User: My target is a DUF7507 domain-containing protein from Paenarthrobacter nitroguajacolicus, and my binder is a nanobody.

Target sequence: MTPPPGTTDTPLTPGPAMEFSKSADASDIQNPSVVGDQIIYTFTAKNTGNVKLTGVAINDPLTGLSALAYTWPGTAGELLPGQTVTATATYSITQADIDAGHVANSATTTGTPPIGPP

Starting design: QVQLVESGGGSVQAGGSLRLSCAASGNTLRVAVYGWFRQAPGKEREGVAALLTIGGSTYYADSVKGRFTVSLDNAKNTVYLQMNSLKPEDTALYYCAAANKFTVTSSGLSSTYDYWGQGTQVTVSA

This is the structural model for those sequences.
């Protein structure tokens, strides 16, 4: 186990890092399913680095997904080291989904670190 | 309620191939992930492969990566496991499973699988 950056004699280098998760929960879909039943998506992004991240956003390519409802720990779009943002969205089942017996799409997430890729 | 029925098991010589099928029926819109598991005699059940129904991402155990392929035929609600270059250590009872939920992180896929098939035996002789 090592101490957090900035607690040793080792030179500090800014190291933006982000840990992402994506969850889906389809357990509220009725049996039989009905139009308007929802799949709940939850995304988290955690700043695991030692610098503040700005411009944090989650990108979701799924057509028909509701707007993301973010819960920021502080200023919107920003994560201090160790902070986590949670975002939720819903997908509402359509008649086409019922007729097909499936929905197919995915989501991606990105953040804007001060240096380095997301 | 989701029902899963596996088929395609059998005996094959090492180096051979088999394709397992898993027909899903019932409320398949509640399925967020399909998984394949296996259990050899005297061993714990282990995950082999998984497929997210939304987006189609796939996940594999290291022991089968590059040899096994999981796929979904959405029109038939049938999940396949194509097993190539089979080895005697692949001998096991193979199960199809489905779950209402999943979580994906940098460490991979996790889920608690809600629905299970009966299993289909795969035997690979040297």
């Amino acid at each position: 186990m090592t101490p957090p950056p900035g607690t040793t004699d080792t030179p500090l280098t800014p190291g933006p890092a982000m840990e992402f998760s994506k969850s889906a929960d389809a357990s509220d879909i009725q049996n039989p399913s009905v139009v308007g039943d929802q799949i709940i998506y939850t995304f988290t992004a955690k700043n695991t680095g030692n610098v503040k991240l700005t411009g944090v956003a989650i990108n979701d390519p799924l057509t028909g997904l509701s707007a993301l409802a973010y819960t920021w720990p502080g200023t919107a779009g920003e994560l201090l080291p160790g902070q986590t943002v949670t975002a939720t969205a819903t997908y509402s089942i359509t008649q086409a989904d019922i007729d097909a017996g499936h929905v197919a799409n995915s989501a991606t997430t990105t953040g804007t670190p001060p240096i380095g890729p997301p | 309620q989701v029902q899963l029925v596996e088929s395609g098991g059998g005996s094959v010589q090492a180096g051979g191939s088999l394709r397992l099928s898993c027909a899903a029926s019932g409320n398949t819109l509640r399925v967020a992930v399909y998984g394949w598991f296996r259990q050899a005699p005297g061993k714990e059940r282990e995950g082999v492969a998984a497929l997210l129904t939304i987006g189609g991402s796939t996940y594999y155990a290291d022991s089968v990566k590059g040899r096994f392929t999981v796929s979904l035929d959405n029109a038939k609600n049938t999940v396949y496991l194509q097993m190539n270059s089979l080895k005697p250590e692949d001998t096991a009872l193979y199960y199809c499973a489905a779950a209402n939920k999943f979580t994906v992180t940098s460490s991979g896929l996790s889920s608690t699988y809600d629905y299970w098939g009966q299993g289909t035996q795969v035997t690979v002789s040297a």

How does this design sit on the target?

Model: Every structure and outcome here is computed, with no affinity measured. Numbering runs sequentially along each chain, without an antibody scheme.

CDR3 lies along a target strand and the loop after it. Binder N100, F102 and V104 make backbone-to-backbone hydrogen bonds with target A26, A24 and K22, and binder K101 forms a salt bridge with target D25. In CDR1, L29 nestles against target I93, D97, I98, G101 and H102, while binder N27, T28 and R30 hydrogen-bond to target loops. CDR2's I54 rests on target V103, and framework N74 on target H102. This design is the initial running best.

User: Where does a binder with T53→Y and K101→D stand relative to the running best?

Model: Far behind in predicted binding. CDR2's T53 has no steady target contact, but K101 pairs with target D25, and aspartate there could turn attraction into repulsion. The variant has no reliable pose, so its new contacts are unknown and neither swap can be singled out.

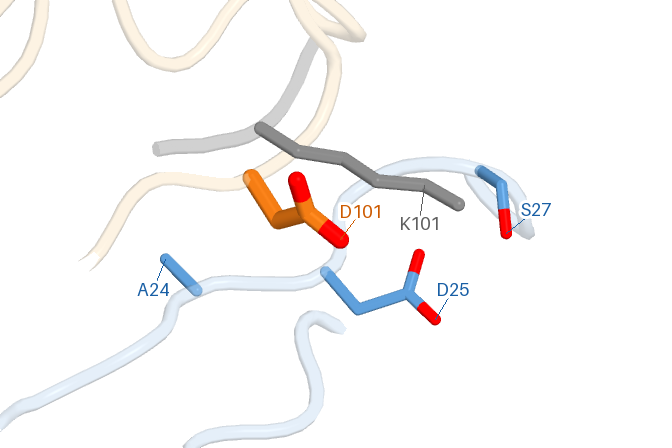
K101→D near target A24, D25 and S27, with the old side chain gray, the new one orange and target residues blue. In every panel, a dashed line is a polar contact in that particular model; the description keeps to bonds found in a majority of the models.

User: Is it true, as my colleague thinks, that N27→L with K101→R binds more poorly?

Model: Yes, much more poorly by prediction, with no dependable pose. Binder N27 touches target N31 and hydrogen-bonds to target Q30's backbone, which a leucine side chain cannot do. Arginine keeps K101's charge, so charge there does not by itself secure this variant.

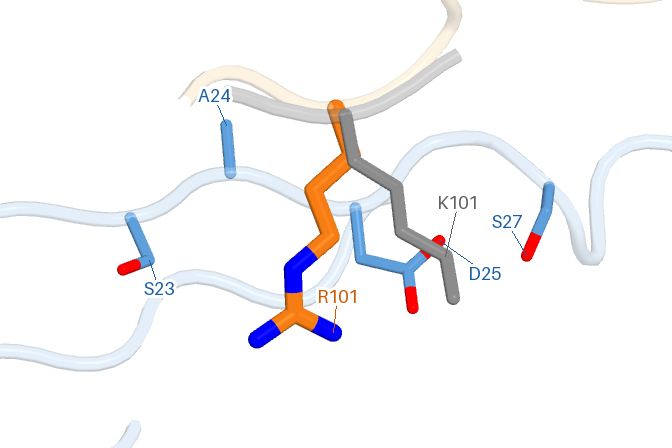
K101→R overlaid on the earlier pose, near target S23, A24, D25 and S27.

User: In what direction, if any, would T28→D with T53→I move binding?

Model: Sharply downward, as modelled, leaving the placement uncertain. Binder T28 hydrogen-bonds to target G101's backbone. Aspartate normally cannot donate a hydrogen bond, which may matter, though the isoleucine in CDR2 could also contribute.

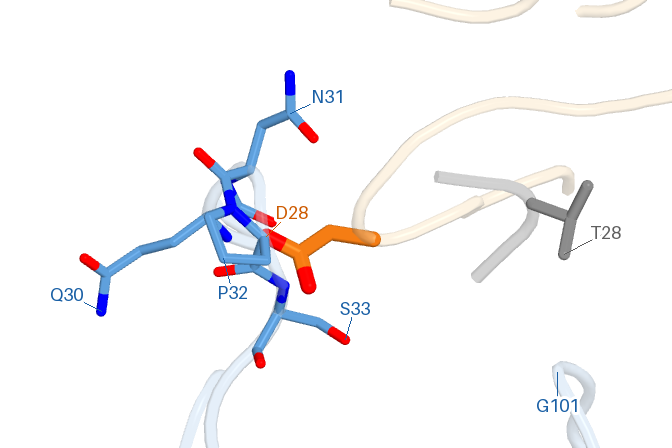
T28→D overlaid on the earlier pose, near target Q30, N31 and G101.

User: What's the binding verdict on R30→Y with T103→N?

Model: Unfavorable: far weaker predicted binding. Binder R30 lies against target S27 and I29 and bonds to their backbone, while binder T103 hydrogen-bonds to target S23. A rigid ring or a longer polar group might fit poorly, but no trustworthy pose emerges to check.

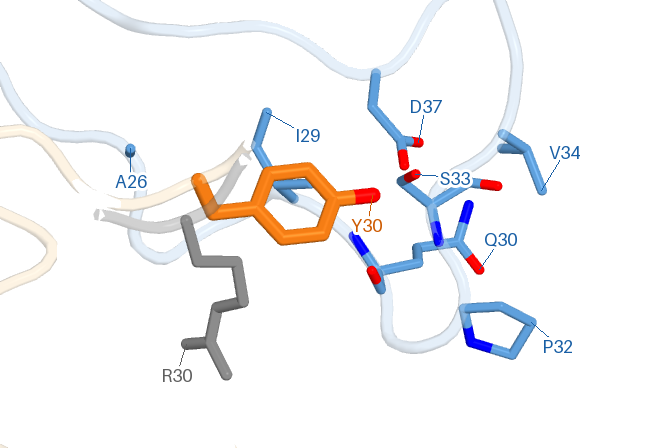
R30→Y overlaid on the earlier pose, near target A26, I29 and Q30.

User: Does T103→Y with S106→K compromise binding?

Model: Yes, severely in the prediction, which finds no convincing arrangement. Tyrosine may be too bulky where the small T103 meets target S23. Binder S106 only grazes target F20, so its contacts explain little.

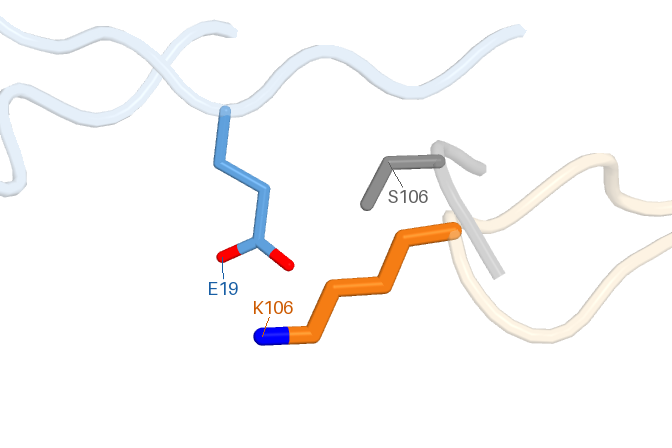
S106→K overlaid on the earlier pose, near target E19.

User: Is the interaction likely to be reinforced by F102→S with S106→P?

Model: No, it is likely to be badly undermined, and the modelled position becomes unreliable. Serine removes the ring that binder F102 rests on target A24. Proline may also distort CDR3 just beyond its paired stretch.

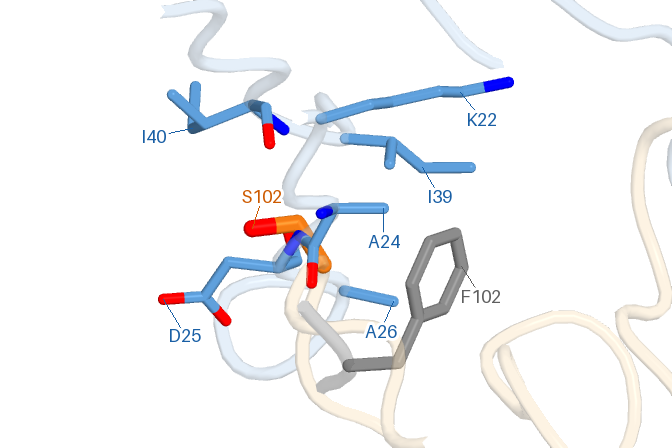
F102→S overlaid on the earlier pose, near target K22, A24 and I39.

User: Where does T53→D with G55→S stand?

Model: Far behind the running best in predicted binding, without a settled pose. Binder T53 has no lasting contact and G55 merely brushes target S106, so contacts don't explain this. The swaps might reshape CDR2 around I54.

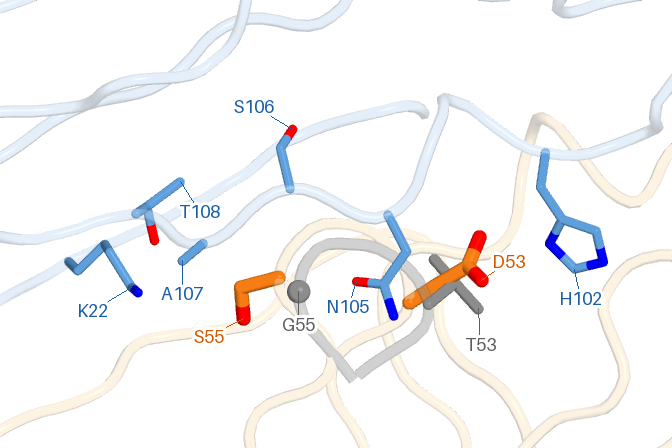
T53→D and G55→S near target H102, N105 and S106.

User: My colleague expects poorer binding from N27→Q with S106→G. Is that so?

Model: Yes, predicted binding is far poorer, and no clear pose results. Glutamine keeps N27's amide but extends it, perhaps overshooting target Q30's backbone. Glycine could separately loosen CDR3.

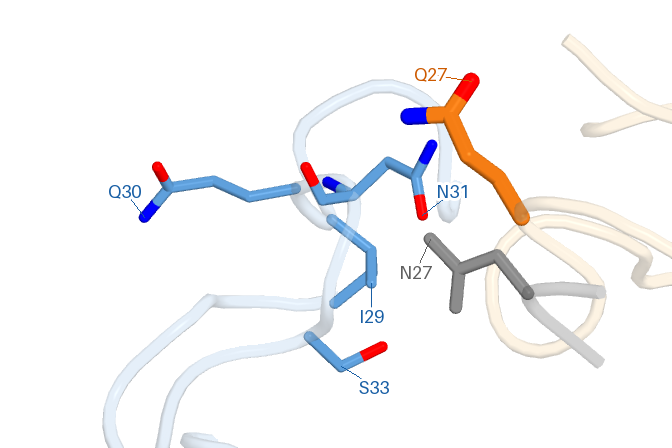
N27→Q near target I29, Q30 and N31.

User: Which way would N100→D with V104→T move binding?

Model: Steeply downward in the prediction, with the docking left uncertain. These binder positions bond to target A26 and K22 through backbone atoms that both swaps retain. Aspartate's negative charge might be unwelcome near target D25, or threonine might be too polar a substitute for valine.

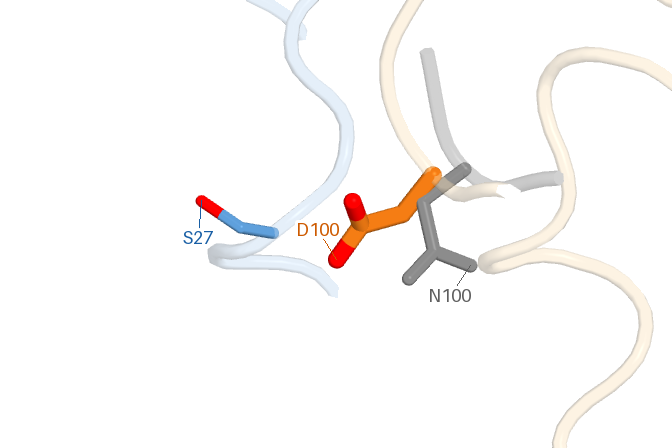
N100→D near target S27.

User: What's the verdict on T28→I with R30→K?

Model: Unfavorable: much weaker computed binding and no credible pose. Isoleucine lacks the hydroxyl T28 can offer target G101. Lysine keeps R30's charge but changes the group presented to target S27 and I29. Their effects cannot be separated.

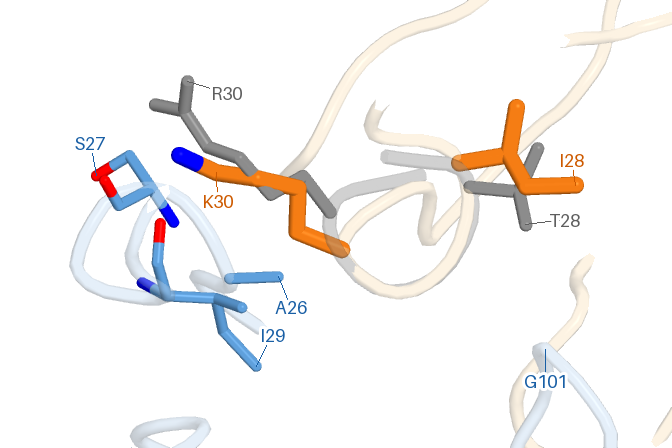
T28→I and R30→K overlaid on the earlier pose, near target S27, I29 and G101.

User: Does R30→P with T53→K compromise binding?

Model: Yes, heavily, according to a prediction that cannot place the binder firmly. Proline restricts the backbone and may bend CDR1 beside L29. Every variant altering binder T53 has fallen behind, but each carries a second swap.

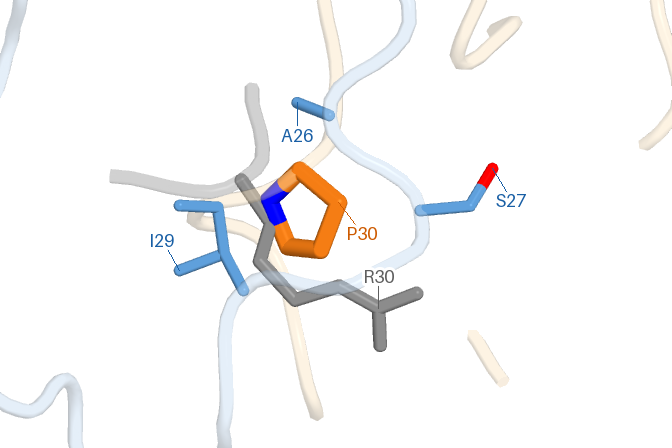
R30→P near target A26, S27 and I29.

User: Is the interaction likely to be reinforced by G55→H with F102→D?

Model: No, it is expected to weaken greatly, and the pose is unresolved. Aspartate puts a charge where F102's ring covers nonpolar target A24. Histidine may also crowd the spot where binder G55 skims target S106.

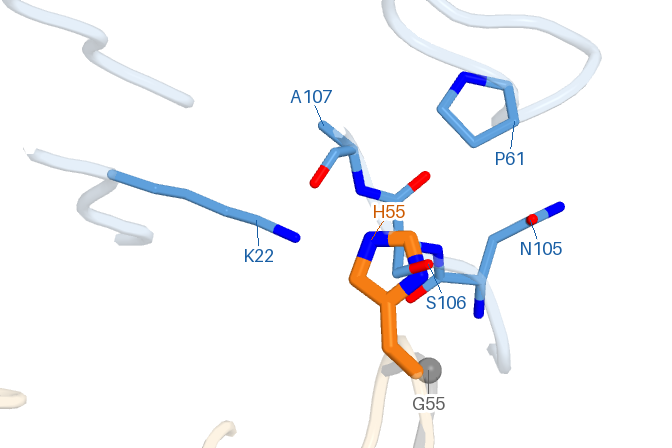
G55→H overlaid on the earlier pose, near target N105, S106 and A107.

User: Where does K101→W with S106→P stand?

Model: Far behind in predicted binding, with no secure placement. Tryptophan replaces a flexible chain lying against target D25 with a broad ring, which may not fit. The proline also appears in another losing round, so it could be responsible. The starting design remains the running best.

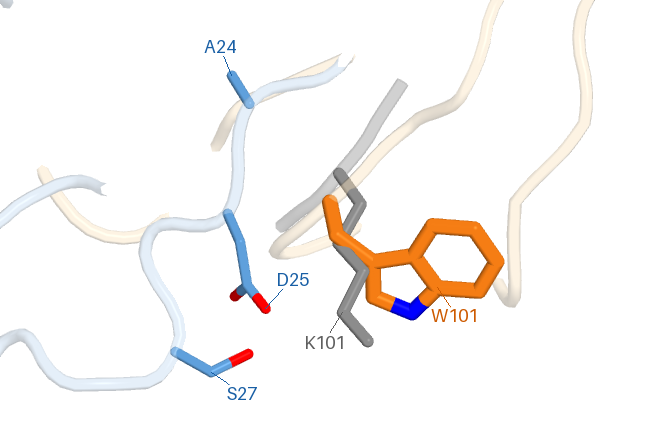
K101→W near target A24, D25 and S27.

User: Is my colleague correct that A32→L with F102→Y binds more poorly?

Model: No, it is predicted to bind more strongly, and both swaps enter the running best. CDR1's A32 has no steady contact, whereas L32 reaches target A24, D25, A26 and I39, plausibly burying a largely nonpolar patch. Binder Y102 keeps phenylalanine's backbone bond and packing with target A24. The new contacts point toward leucine, but neither swap is tested alone.

The pose also shifts, parting binder N100 from target S27 and breaking K101's salt bridge with target D25. That bridge is apparently dispensable.

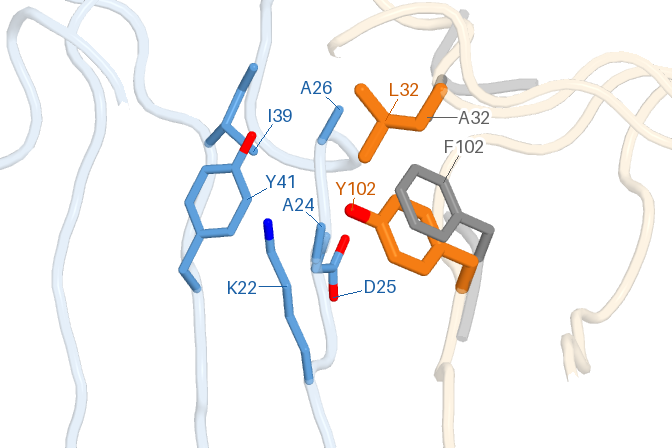
A32→L and F102→Y near target A24, D25, A26 and I39.

User: In what direction would L29→E with R30→K move binding?

Model: Far downward from the new running best, by prediction, with no reliable pose. Binder L29 sits against target I93, D97, I98 and H102. Glutamate would bring a charge against two isoleucines and an acid, a likely mismatch. R30→K, beside target S27 and I29, may contribute.

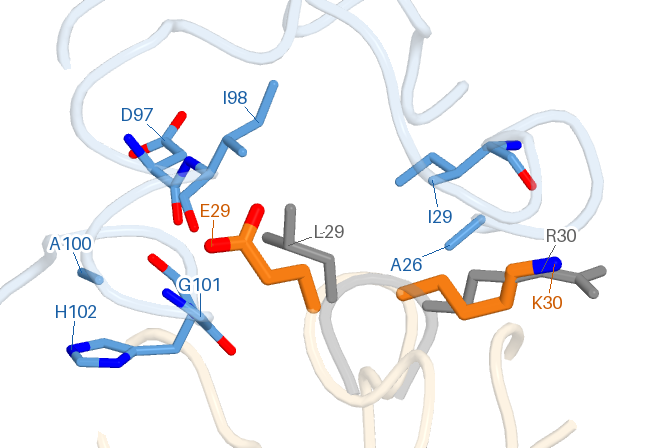
L29→E and R30→K overlaid on the earlier pose, near target I29, D97, I98 and H102.

User: What's the verdict on Y102→L with S107→L?

Model: Unfavorable: far weaker modelled binding, in an uncertain orientation. Leucine is hydrophobic but may not reproduce Y102's flat ring against target A24. Binder S107 has no consistent contact, so its role is unclear.

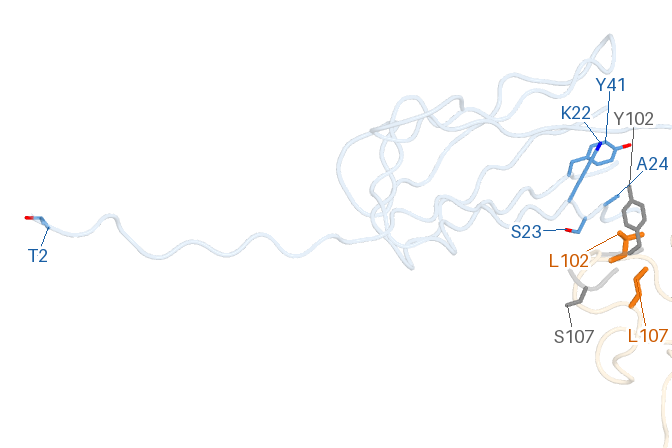
Y102→L and S107→L near target K22, A24 and Y41.

User: Does L29→F with Y102→D compromise binding?

Model: Yes, greatly, in a prediction that yields no firm pose. Phenylalanine may be too large for L29's niche by target I93 and I98, while aspartate again removes the ring from target A24.

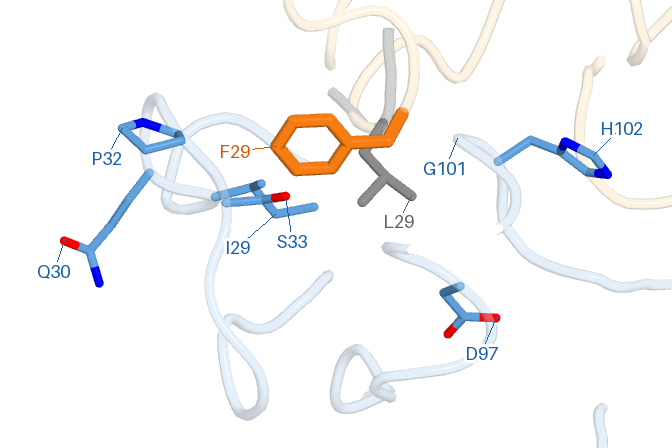
L29→F overlaid on the earlier pose, near target D97, G101 and H102.

User: Is the interaction likely to be reinforced by R30→I with N100→K?

Model: Yes, predicted binding improves, and both swaps are kept. Binder I30 still leans on target I29, a natural hydrophobic pairing, but gives up arginine's backbone hydrogen bonds and its contact with target S27. Binder K100 keeps the backbone bond to target A26. Its charge might suit nearby target D25, though no salt bridge appears. The pose shifts, and neither swap can take sole credit.

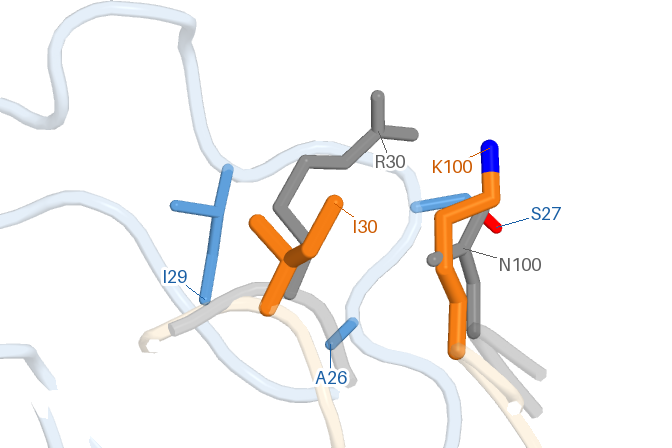
R30→I and N100→K near target A26, S27 and I29.

User: Which design is best overall?

Model: The one carrying R30→I, A32→L, N100→K and F102→Y. Its predicted binding is far better than the start's, and its modelled interface is confident. Binder L29 now also makes a backbone bond with target G101, I54 also touches target L62, and framework Q1 meets target N31.

Final design: QVQLVESGGGSVQAGGSLRLSCAASGNTLIVLVYGWFRQAPGKEREGVAALLTIGGSTYYADSVKGRFTVSLDNAKNTVYLQMNSLKPEDTALYYCAAAKKYTVTSSGLSSTYDYWGQGTQVTVSA

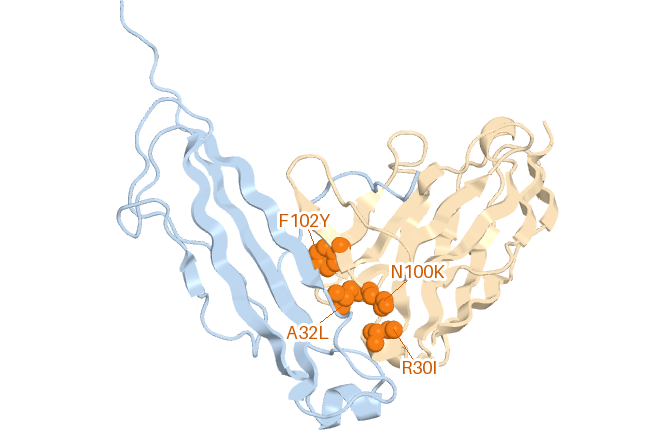
The final complex, with the target pale blue, the binder pale orange and side chains that differ from the start as orange spheres.

User: What does this target want from a binder?

Model: The predictions favor a CDR3 whose positions 100, 102 and 104 pair through their backbone with target A26, A24 and K22. They favor an aromatic ring at 102, lysine at 100 and 101, and a small hydroxyl side chain at 103 for target S23.

In CDR1, they favor medium-sized aliphatic side chains: L29 against target I93 and I98, I30 against target I29, and L32 over target A24, A26 and I39. Short polar N27 and T28 supply hydrogen bonds to the backbone of target Q30 and G101.

They disfavor acids at binder positions 28, 29 and 100 to 102, proline at 30 or 106, and losing the ring at 102. Nor do they support changing T53, G55 or S106, despite their sparse contacts. Because every swap comes with a partner, these preferences for individual positions remain inferences.